The target was a PemK-like, MazF-like toxin of a type II toxin-antitoxin system from Lachnospiraceae, possibly one domain of the full protein: MVSQGEIIKVEGIKNHLLVVSRDIINENEVCIVIPLSNNFSESVTHIKNSFSKDLLITEQLRYIDLNTRFYKKLGTLPLNEMQNIIDVIQGLFDIL

The starting binder was a nanobody (VHH), numbered here sequentially rather than by an antibody scheme: EVQLVESGGGLVQPGGSLRLSCAASDYTGNIDTYGWYRQAPGKGREFVAAIDDDGETLYADSVKGRFTISRDNSKNTVYLQMNSLRAEDTAVYYCAAWEEGSYTPDYWGQGTQVTVSS

Predicted complex (target, then binder):
């Protein structure tokens, strides 16, 4: 099982992925992730992290079914970083 | 269209070694990741190993420490060095390739049989 805040490497996907979904969702090995990427400039939605030099691309939310994919865990972000990341993601859906 | 051609399969005794090769013909330059899958009789296809264009590798737990994936970009070829082979490694081994950005393989080879038998 993956946990919120974990960074994973999934078979066939070049980018490392951050698990942003809550653990109640994750316990079925289905989760929502955002990628770490070096293809974008820093911005309000492309943000730094303590794991690597790559930026978190918070608008590129993706569903992934890990039951059908091999993956491994690479690390975990601190809670204060996760709070900021989730705040940015929530802002993507603000109504006016 | 990219075609993947596997070679190097065969019959080997437990504890032995084999090296699989997979060459991409008609390569058009957009493959970012190569991988190997295998399928034993009566079972589903399972992931074995993958290597991306930066050289980062991923191995299934059942093969880690025994198998090594590598690639030679000048030849558009991926290799799987299989050491310390066991009967459970008996399967058809398939090469797979992902284009940049793909979440599932874009190309599959026809497979090469590996049989580990005492």
């Amino acid at each position: 099982m993956v946990s919120q805040g974990e960074i994973i490497k999934v078979e066939g996907i070049k980018n490392h992925l951050l698990v942003v979904s809550r653990d109640i969702i994750n316990e079925n090995e289905v989760c929502i992730v955002i990628p770490l990427s070096n293809n974008f400039s820093e911005s309000v939605t492309h943000i730094k992290n303590s794991f690597s030099k790559d930026l978190l691309i918070t608008e590129q939310l993706r569903y992934i079914d890990l039951n059908t994919r091999f993956y491994k865990k690479l690390g975990t972000l601190p809670l204060n970083e996760m709070q900021n990341i989730i705040d940015v993601i929530q802002g993507l859906f603000d109504i006016l | 269209e990219v075609q993947l051609v596997e070679s190097g399969g065969g019959l080997v005794q437990p504890g032995g070694s084999l090296r699989l090769s997979c060459a991409a013909s008609d390569y058009t330059g957009n493959i970012d990741t190569y991988g190997w899958y295998r399928q034993a009789p009566g079972k589903g296809r399972e992931f074995v190993a993958a290597i991306d264009d930066d050289g980062e590798t991923l191995y299934a737990d059942s093969v880690k420490g025994r198998f090594t994936i590598s690639r030679d970009n000048s030849k558009n070829t991926v290799y799987l060095q299989m050491n310390s082979l066991r009967a459970e490694d008996t399967a058809v081994y398939y090469c797979a390739a992902w284009e940049e950005g793909s979440y599932t393989p874009d190309y599959w080879g026809q497979g090469t049989q590996v049989t580990v038998s005492s």

The site combined target strand residues, including Lys9, Leu17, Arg62, Ile64 and Lys72, with the loop residues Glu11 to Lys14, His16, Arg69 and Phe70. At the start, the binder's CDR2 faced the three lysines, His16 and Phe70, while its framework residues Tyr37 and Phe47 met Glu11. CDR3 reached Gly12, Ile13, Arg62 and Arg69.

All structures and outcomes here came from computation, with no assay behind them. Each step made one substitution in the binder and was compared with the parent sequence, meaning the best design up to that point.

Step 1 was Asp52Thr in CDR2, where the aspartate only grazed the target's Lys9 and Lys14. The predicted effect was large and positive, and this became the parent sequence. Thr52 rested against Lys14. Elsewhere, the binder's Glu56 gained a salt bridge to Lys9, and its Tyr103 gained contact with Leu17 while losing a hydrogen bond to Arg62. Trading a poorly paired charge in an acidic loop for a small neutral group may have let the interface settle better.

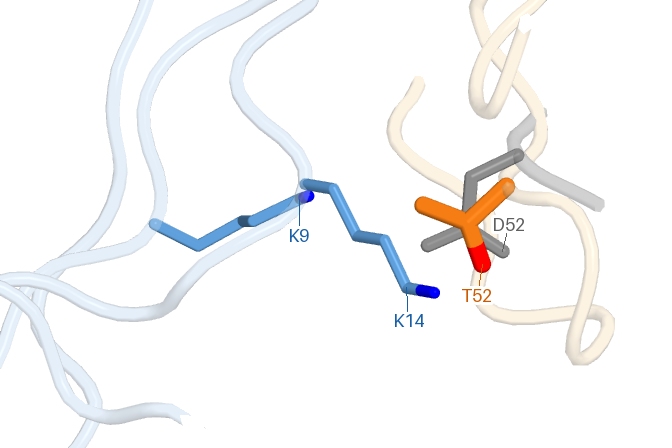
Asp52Thr beside Lys9 and Lys14, with the old side chain in gray, the new one in orange and target residues in blue. Dashes in these pictures mark polar contacts in a single prediction; the text counts only contacts that most of the models share.

Step 2 tried Tyr103Met in CDR3. The tyrosine lay against the target's Ile13, Leu17, Arg62 and Ile64, and its backbone hydrogen-bonded to Arg69. Computed binding went down sharply, and the parent sequence stayed. The variant could not be placed reliably on the target. A flexible methionine probably could not cover this largely hydrophobic patch as a broad, rigid ring did.

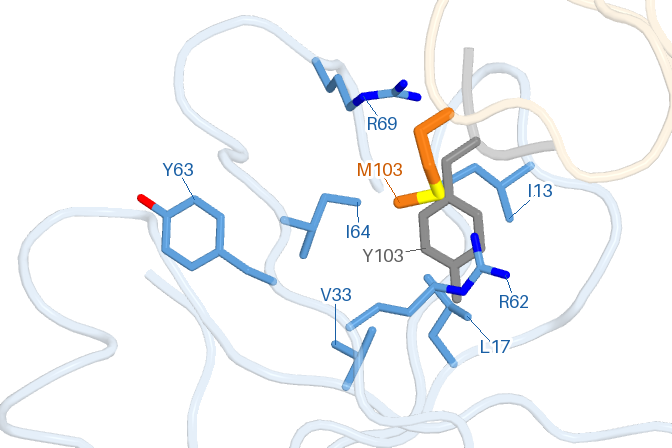
Tyr103Met among target residues including Ile13, Leu17, Arg62 and Ile64.

In step 3, Glu56Arg replaced a CDR2 glutamate that lay along the target's Lys9 and His16, with a salt bridge to the first and a hydrogen bond to the second. Predicted binding was weaker, so the substitution was dropped. The nanobody adopted a different pose, in which Arg56 paired with Glu11 and touched Phe70. A positive charge was likely unwelcome beside Lys9, and the new pairing apparently did not make up for the old ones.

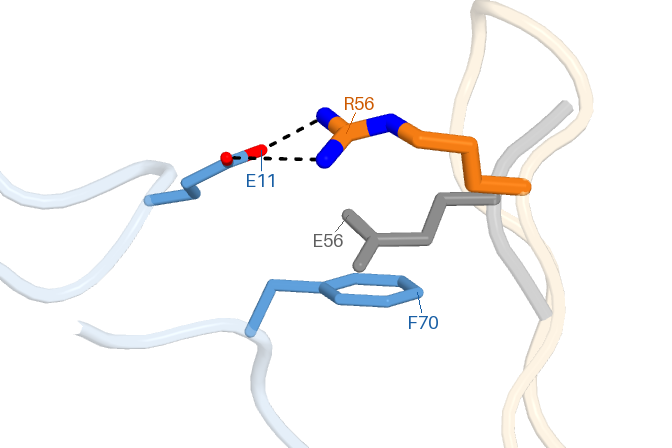
Glu56Arg with the target's Glu11 and Phe70, the old binder laid onto the new pose.

Step 4 was Glu100Leu, at a CDR3 glutamate that hydrogen-bonded to the target's Asn39. The variant ranked far lower and was set aside. Its binding geometry was too uncertain to interpret. The substitution removed a hydrogen-bonding group and added a bulky hydrophobic one, but this result alone could not show which mattered.

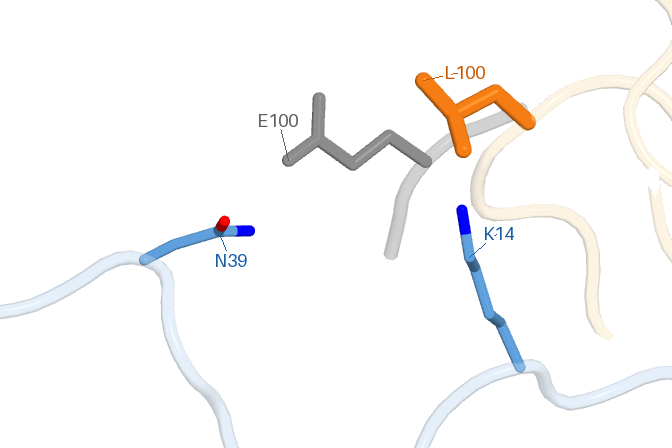
Glu100Leu near the target's Lys14 and Asn39.

Step 5 replaced the same partner of Asn39 with valine, Glu100Val. This was predicted to be neutral, and the parent sequence kept Glu100. Val100 made no consistent contact with the target, so the hydrogen bond looked dispensable. The leucine penalty therefore seemed specific to leucine, perhaps through its size or its effect on the loop, although the contacts did not explain it.

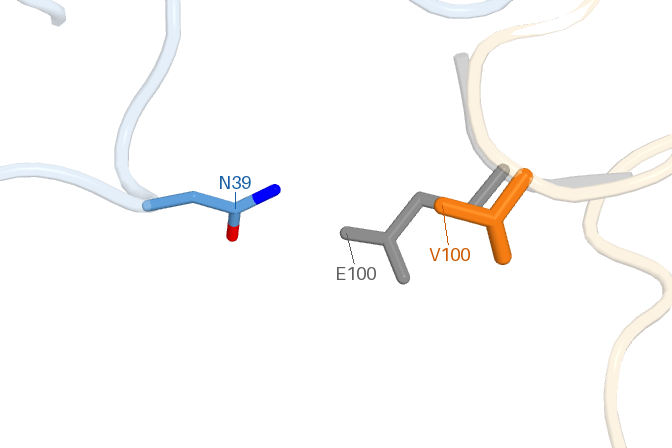
Glu100Val with the target's Asn39.

Step 6 introduced Leu58Ile in CDR2, where the leucine sat among the target's Lys9, Glu11, Phe70 and Lys72. The predicted effect was strongly negative, and leucine was retained. No dependable pose emerged. Isoleucine has the same volume and similar hydrophobicity but branches closer to the backbone, which suggested that shape mattered at this position.

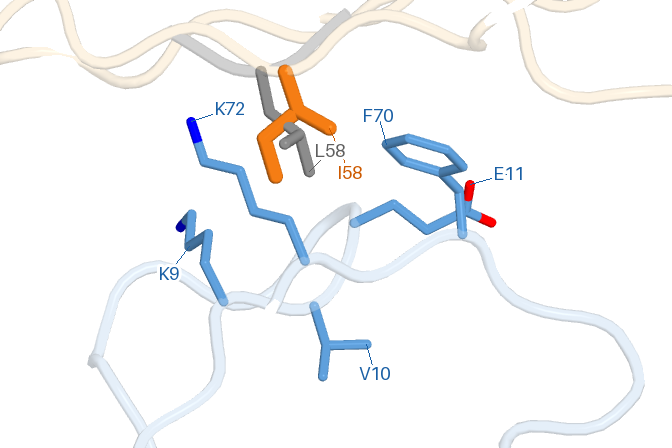
Leu58Ile amid the target's Lys9, Val10, Glu11, Phe70 and Lys72.

Step 7, Tyr103Ile, returned to the ring that covered the target's Ile13, Leu17, Arg62 and Ile64. Predicted binding was much weaker, and the variant was discarded. Its position on the target was unresolved. Isoleucine suits nonpolar neighbors in principle, but it probably lacked the reach and flat face of tyrosine.

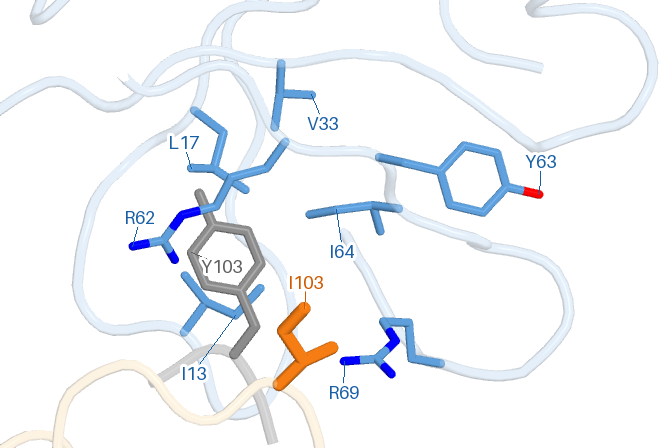
Tyr103Ile with target residues including Ile13, Leu17, Val33 and Arg62.

Step 8 put leucine over the same patch, Tyr103Leu. It was predicted to be strongly deleterious, leaving the parent sequence unchanged. Again the modelled complex was unreliable. Moving the branch point outward did not help, so hydrophobicity alone appeared insufficient here.

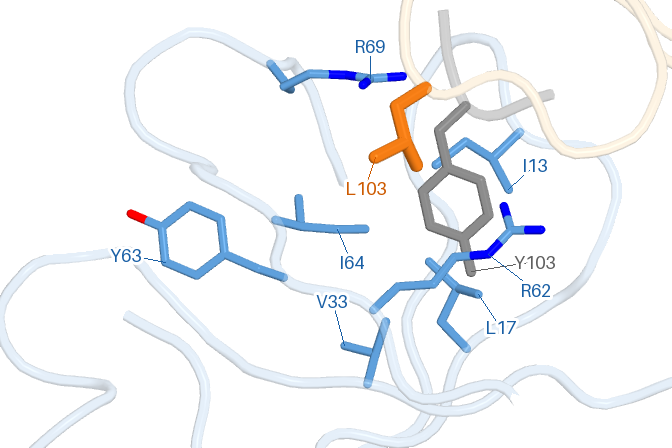
Tyr103Leu with target residues including Ile13, Leu17, Arg62 and Ile64.

Step 9 was Tyr59Phe, at a CDR2 residue that only brushed the target's Phe70. The variant ranked higher and became the parent sequence, now Asp52Thr+Tyr59Phe. Phe59 had the same marginal contact as before, so the interface offered no clear reason why removing the hydroxyl helped.

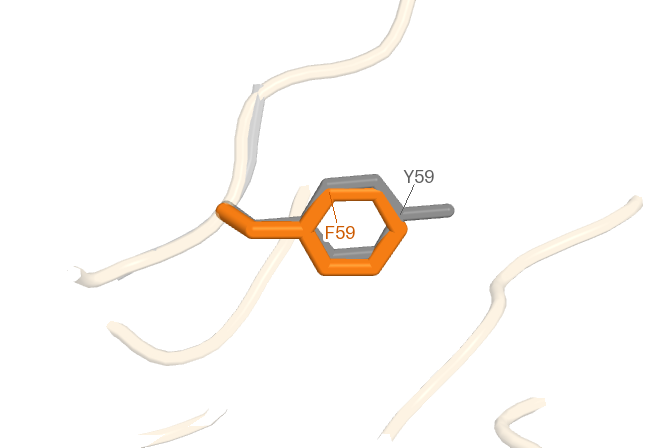
Tyr59Phe, with no target residue close enough to be drawn.

Step 10 tested Tyr103Met on this new background, where the tyrosine touched the target's Ile13, Leu17 and Arg62 and kept its backbone hydrogen bond to Arg69. Computed binding fell steeply, and Tyr103 stayed. As in step 2, no trustworthy pose was found, suggesting that the need for the ring had persisted.

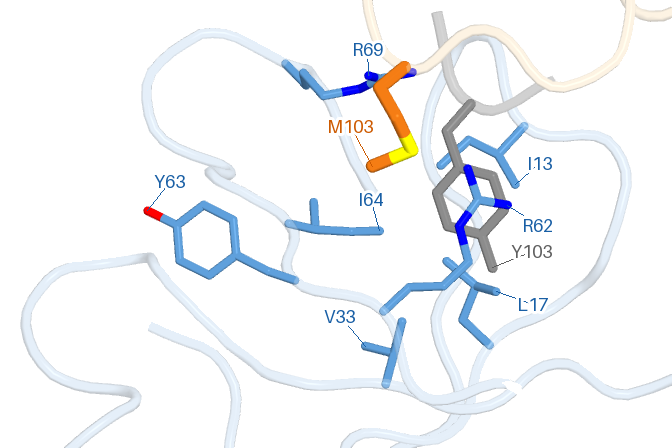
Tyr103Met on the Phe59 background, near target residues including Ile13, Leu17 and Arg62.

Step 11 offered those same target residues a small polar side chain, Tyr103Asn. The predicted effect was again large and negative, and the substitution was not kept. The binder had no well-defined placement. Asparagine can hydrogen-bond, but it presumably supplied too little nonpolar surface for Ile13 and Leu17.

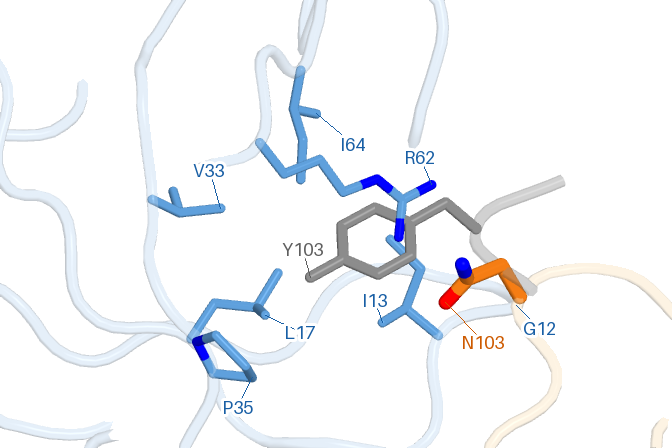
Tyr103Asn among target residues including Gly12, Ile13, Leu17, Pro35 and Arg62.

Step 12 was Asp53His, at a CDR2 aspartate that lay against the target's Lys14 and formed a salt bridge with it. The variant ranked much lower and was rejected. Its pose was uncertain. Histidine is bulkier and carries no negative charge, so loss of the ion pair was a plausible cause, although crowding could also have contributed.

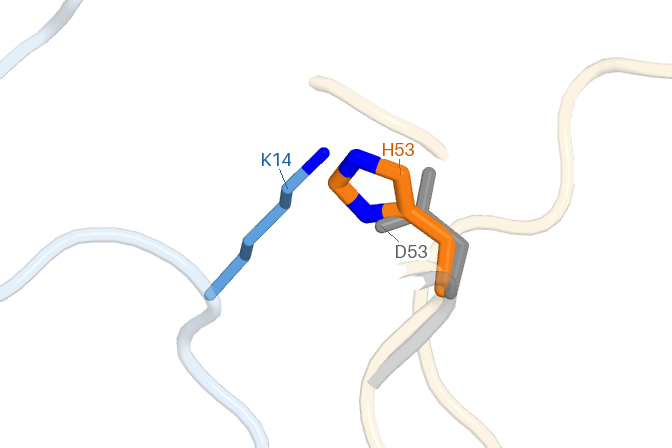
Asp53His beside the target's Lys14, the variant laid onto the earlier design's pose.

Step 13 made Thr33Ser in CDR1. The threonine sat against the target's Gly12 and hydrogen-bonded to its backbone. Predicted binding was stronger, and the parent sequence became Thr33Ser+Asp52Thr+Tyr59Phe. Ser33 preserved both interactions, while the binder's Thr52 lost its contact with Lys14. Shedding a methyl group may have eased the hydroxyl's approach to the target backbone, though no new contact accounted for the gain.

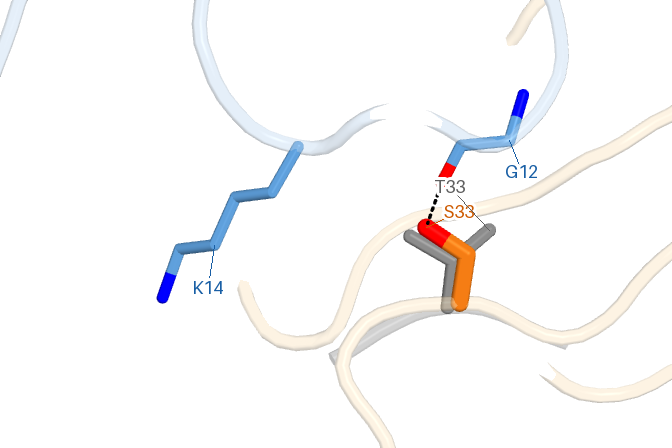
Thr33Ser next to the target's Gly12 and Lys14.

In step 14, Thr104Gln lengthened a CDR3 residue that had only glancing contact with the target's Arg69. Computed binding hardly moved, and threonine was kept. Gln104 was just as loosely associated with Arg69, consistent with a position at the rim of the interface.

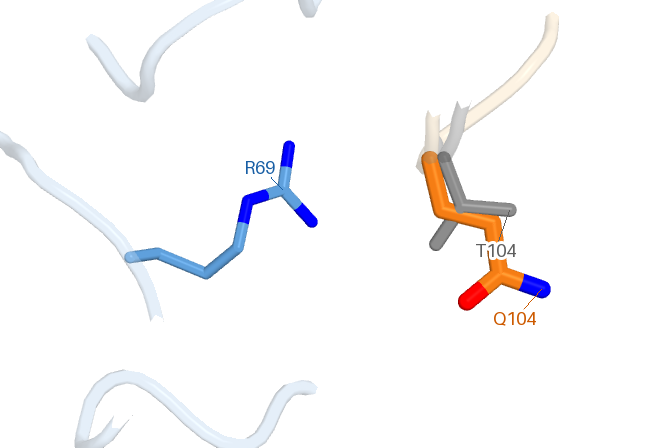
Thr104Gln near the target's Arg69.

Step 15 was Tyr34Met, at a CDR1 position with no persistent target contact. The predicted effect was negligible, so it was not carried forward. Met34 also stayed clear of the target. The binder's Thr52 regained its contact with Lys14 without any evident benefit, suggesting that this contact was not the main source of the gain in step 1.

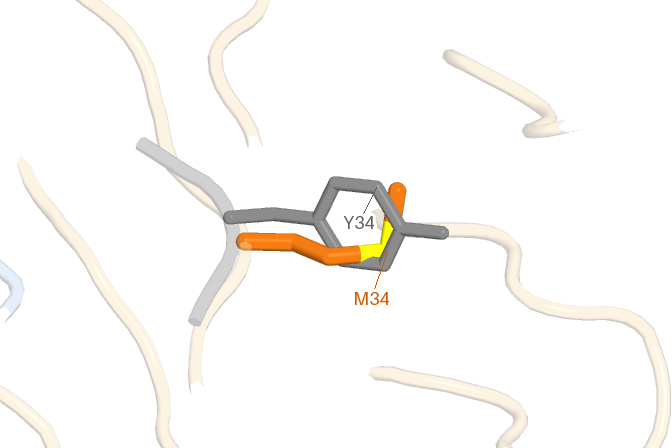
Tyr34Met, with no target residue near enough to be shown.

Step 16, Asp106Ser, removed a charge from a CDR3 residue that did not consistently reach the target. The variant ranked about level with the parent sequence, which was retained. Ser106 found no regular partner either, so this charge seemed to contribute little.

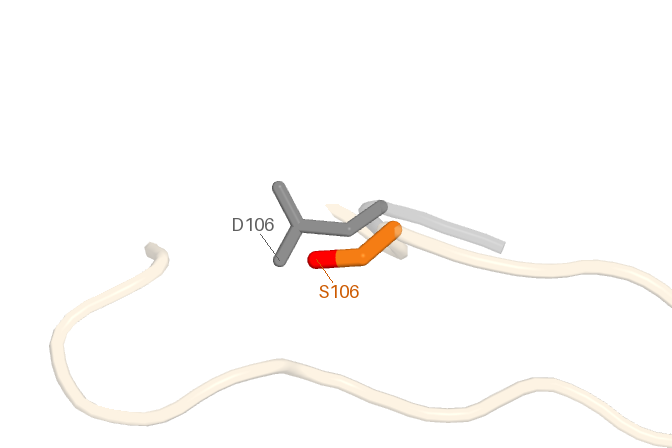
Asp106Ser, without any target residue in drawing range.

Step 17 was Phe59Tyr, restoring the original residue where phenylalanine skimmed the target's Phe70 and Lys72. It was predicted to be neutral, and Phe59 remained. Tyr59 made only faint contact with Phe70. Since undoing step 9 cost nothing apparent, that earlier gain may have depended on the background or reflected variation between predictions.

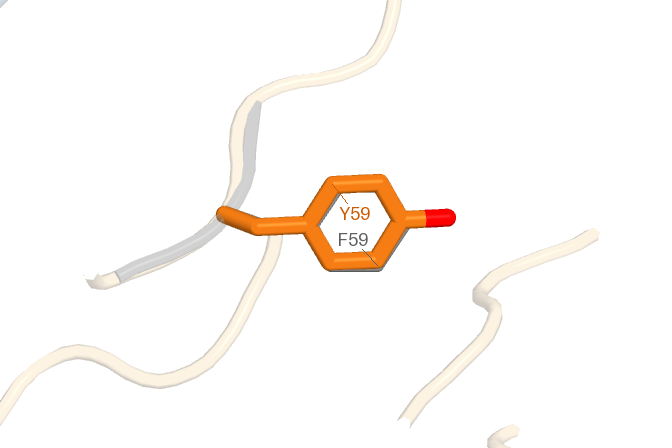
Phe59Tyr, with no target residue close enough to appear.

Step 18 tried Leu58Ser, at the leucine lodged among the target's Lys9, Glu11, Phe70 and Lys72. Computed binding went down heavily, and the substitution was dropped. The complex could not be modelled with confidence. Serine probably left the space beside Phe70 and the lysine chains unfilled. Together with the isoleucine result, this pointed to a need for both nonpolar bulk and the proper shape.

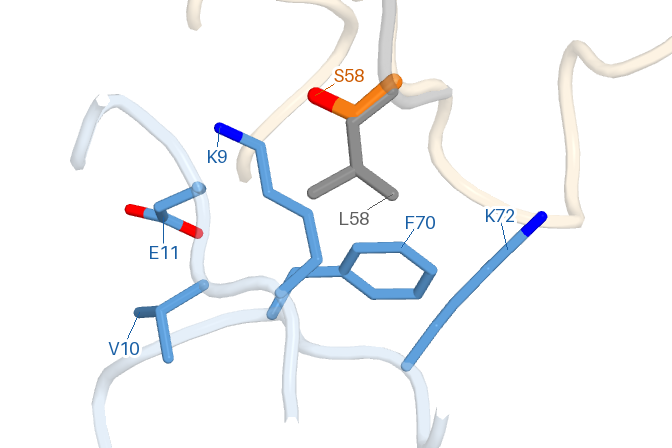
Leu58Ser with the target's Lys9, Val10, Glu11, Phe70 and Lys72, the variant laid onto the earlier design's pose.

Step 19 was Glu56Asp, shortening the acid that formed a salt bridge with the target's Lys9 and a hydrogen bond with His16. The predicted effect was negative, so Glu56 stayed. Asp56 scarcely reached either partner, and a new contact between the binder's Trp98 and the target's Glu11 did not compensate. With the arginine result, this suggested that the position needed both a negative charge and glutamate's length.

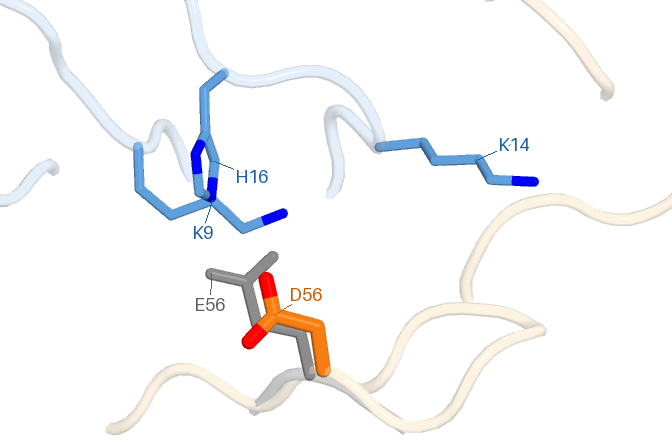
Glu56Asp near the target's Lys9, Lys14 and His16.

The best design overall was Thr33Ser+Asp52Thr+Tyr59Phe, which ranked far higher than the start and had a confidently predicted interface: EVQLVESGGGLVQPGGSLRLSCAASDYTGNIDSYGWYRQAPGKGREFVAAITDDGETLFADSVKGRFTISRDNSKNTVYLQMNSLRAEDTAVYYCAAWEEGSYTPDYWGQGTQVTVSS

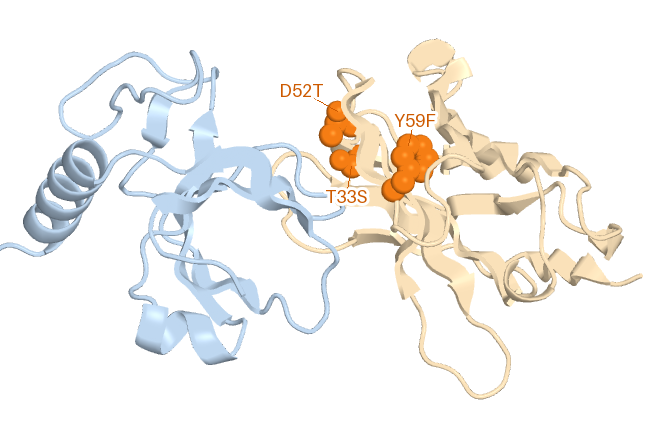
The whole final complex, with the target in pale blue, the binder in pale orange and the side chains that differ from the start as orange spheres.

Taken together, the predictions favored two closely fitted hydrophobic contacts. The binder's Tyr103 covered the target's Ile13, Leu17 and Arg62, and methionine, isoleucine, leucine and asparagine were all poor replacements, though no other aromatic was tried. Its Leu58 fitted among Lys9, Glu11, Phe70 and Lys72, where neither isoleucine nor serine served.

They also favored acids placed within reach of the target's lysines: aspartate at binder position 53 for Lys14, and glutamate at 56 for Lys9 and His16. Nearness to a lysine was not enough, since position 52 did much better with threonine than with a loosely engaged aspartate. At 33, serine was preferred to threonine against the target's Gly12 backbone. The binder's Tyr37, Phe47 and Trp98 also contacted the Glu11 and Gly12 loop but were never varied.

Binder positions 34, 104 and 106 tolerated the substitutions tried, and the preference for phenylalanine at 59 was uncertain. What the predictions argued against was losing the ring at 103, reshaping or shrinking Leu58, reversing the charge or shortening the acid at 56, and placing histidine at 53 or leucine at 100.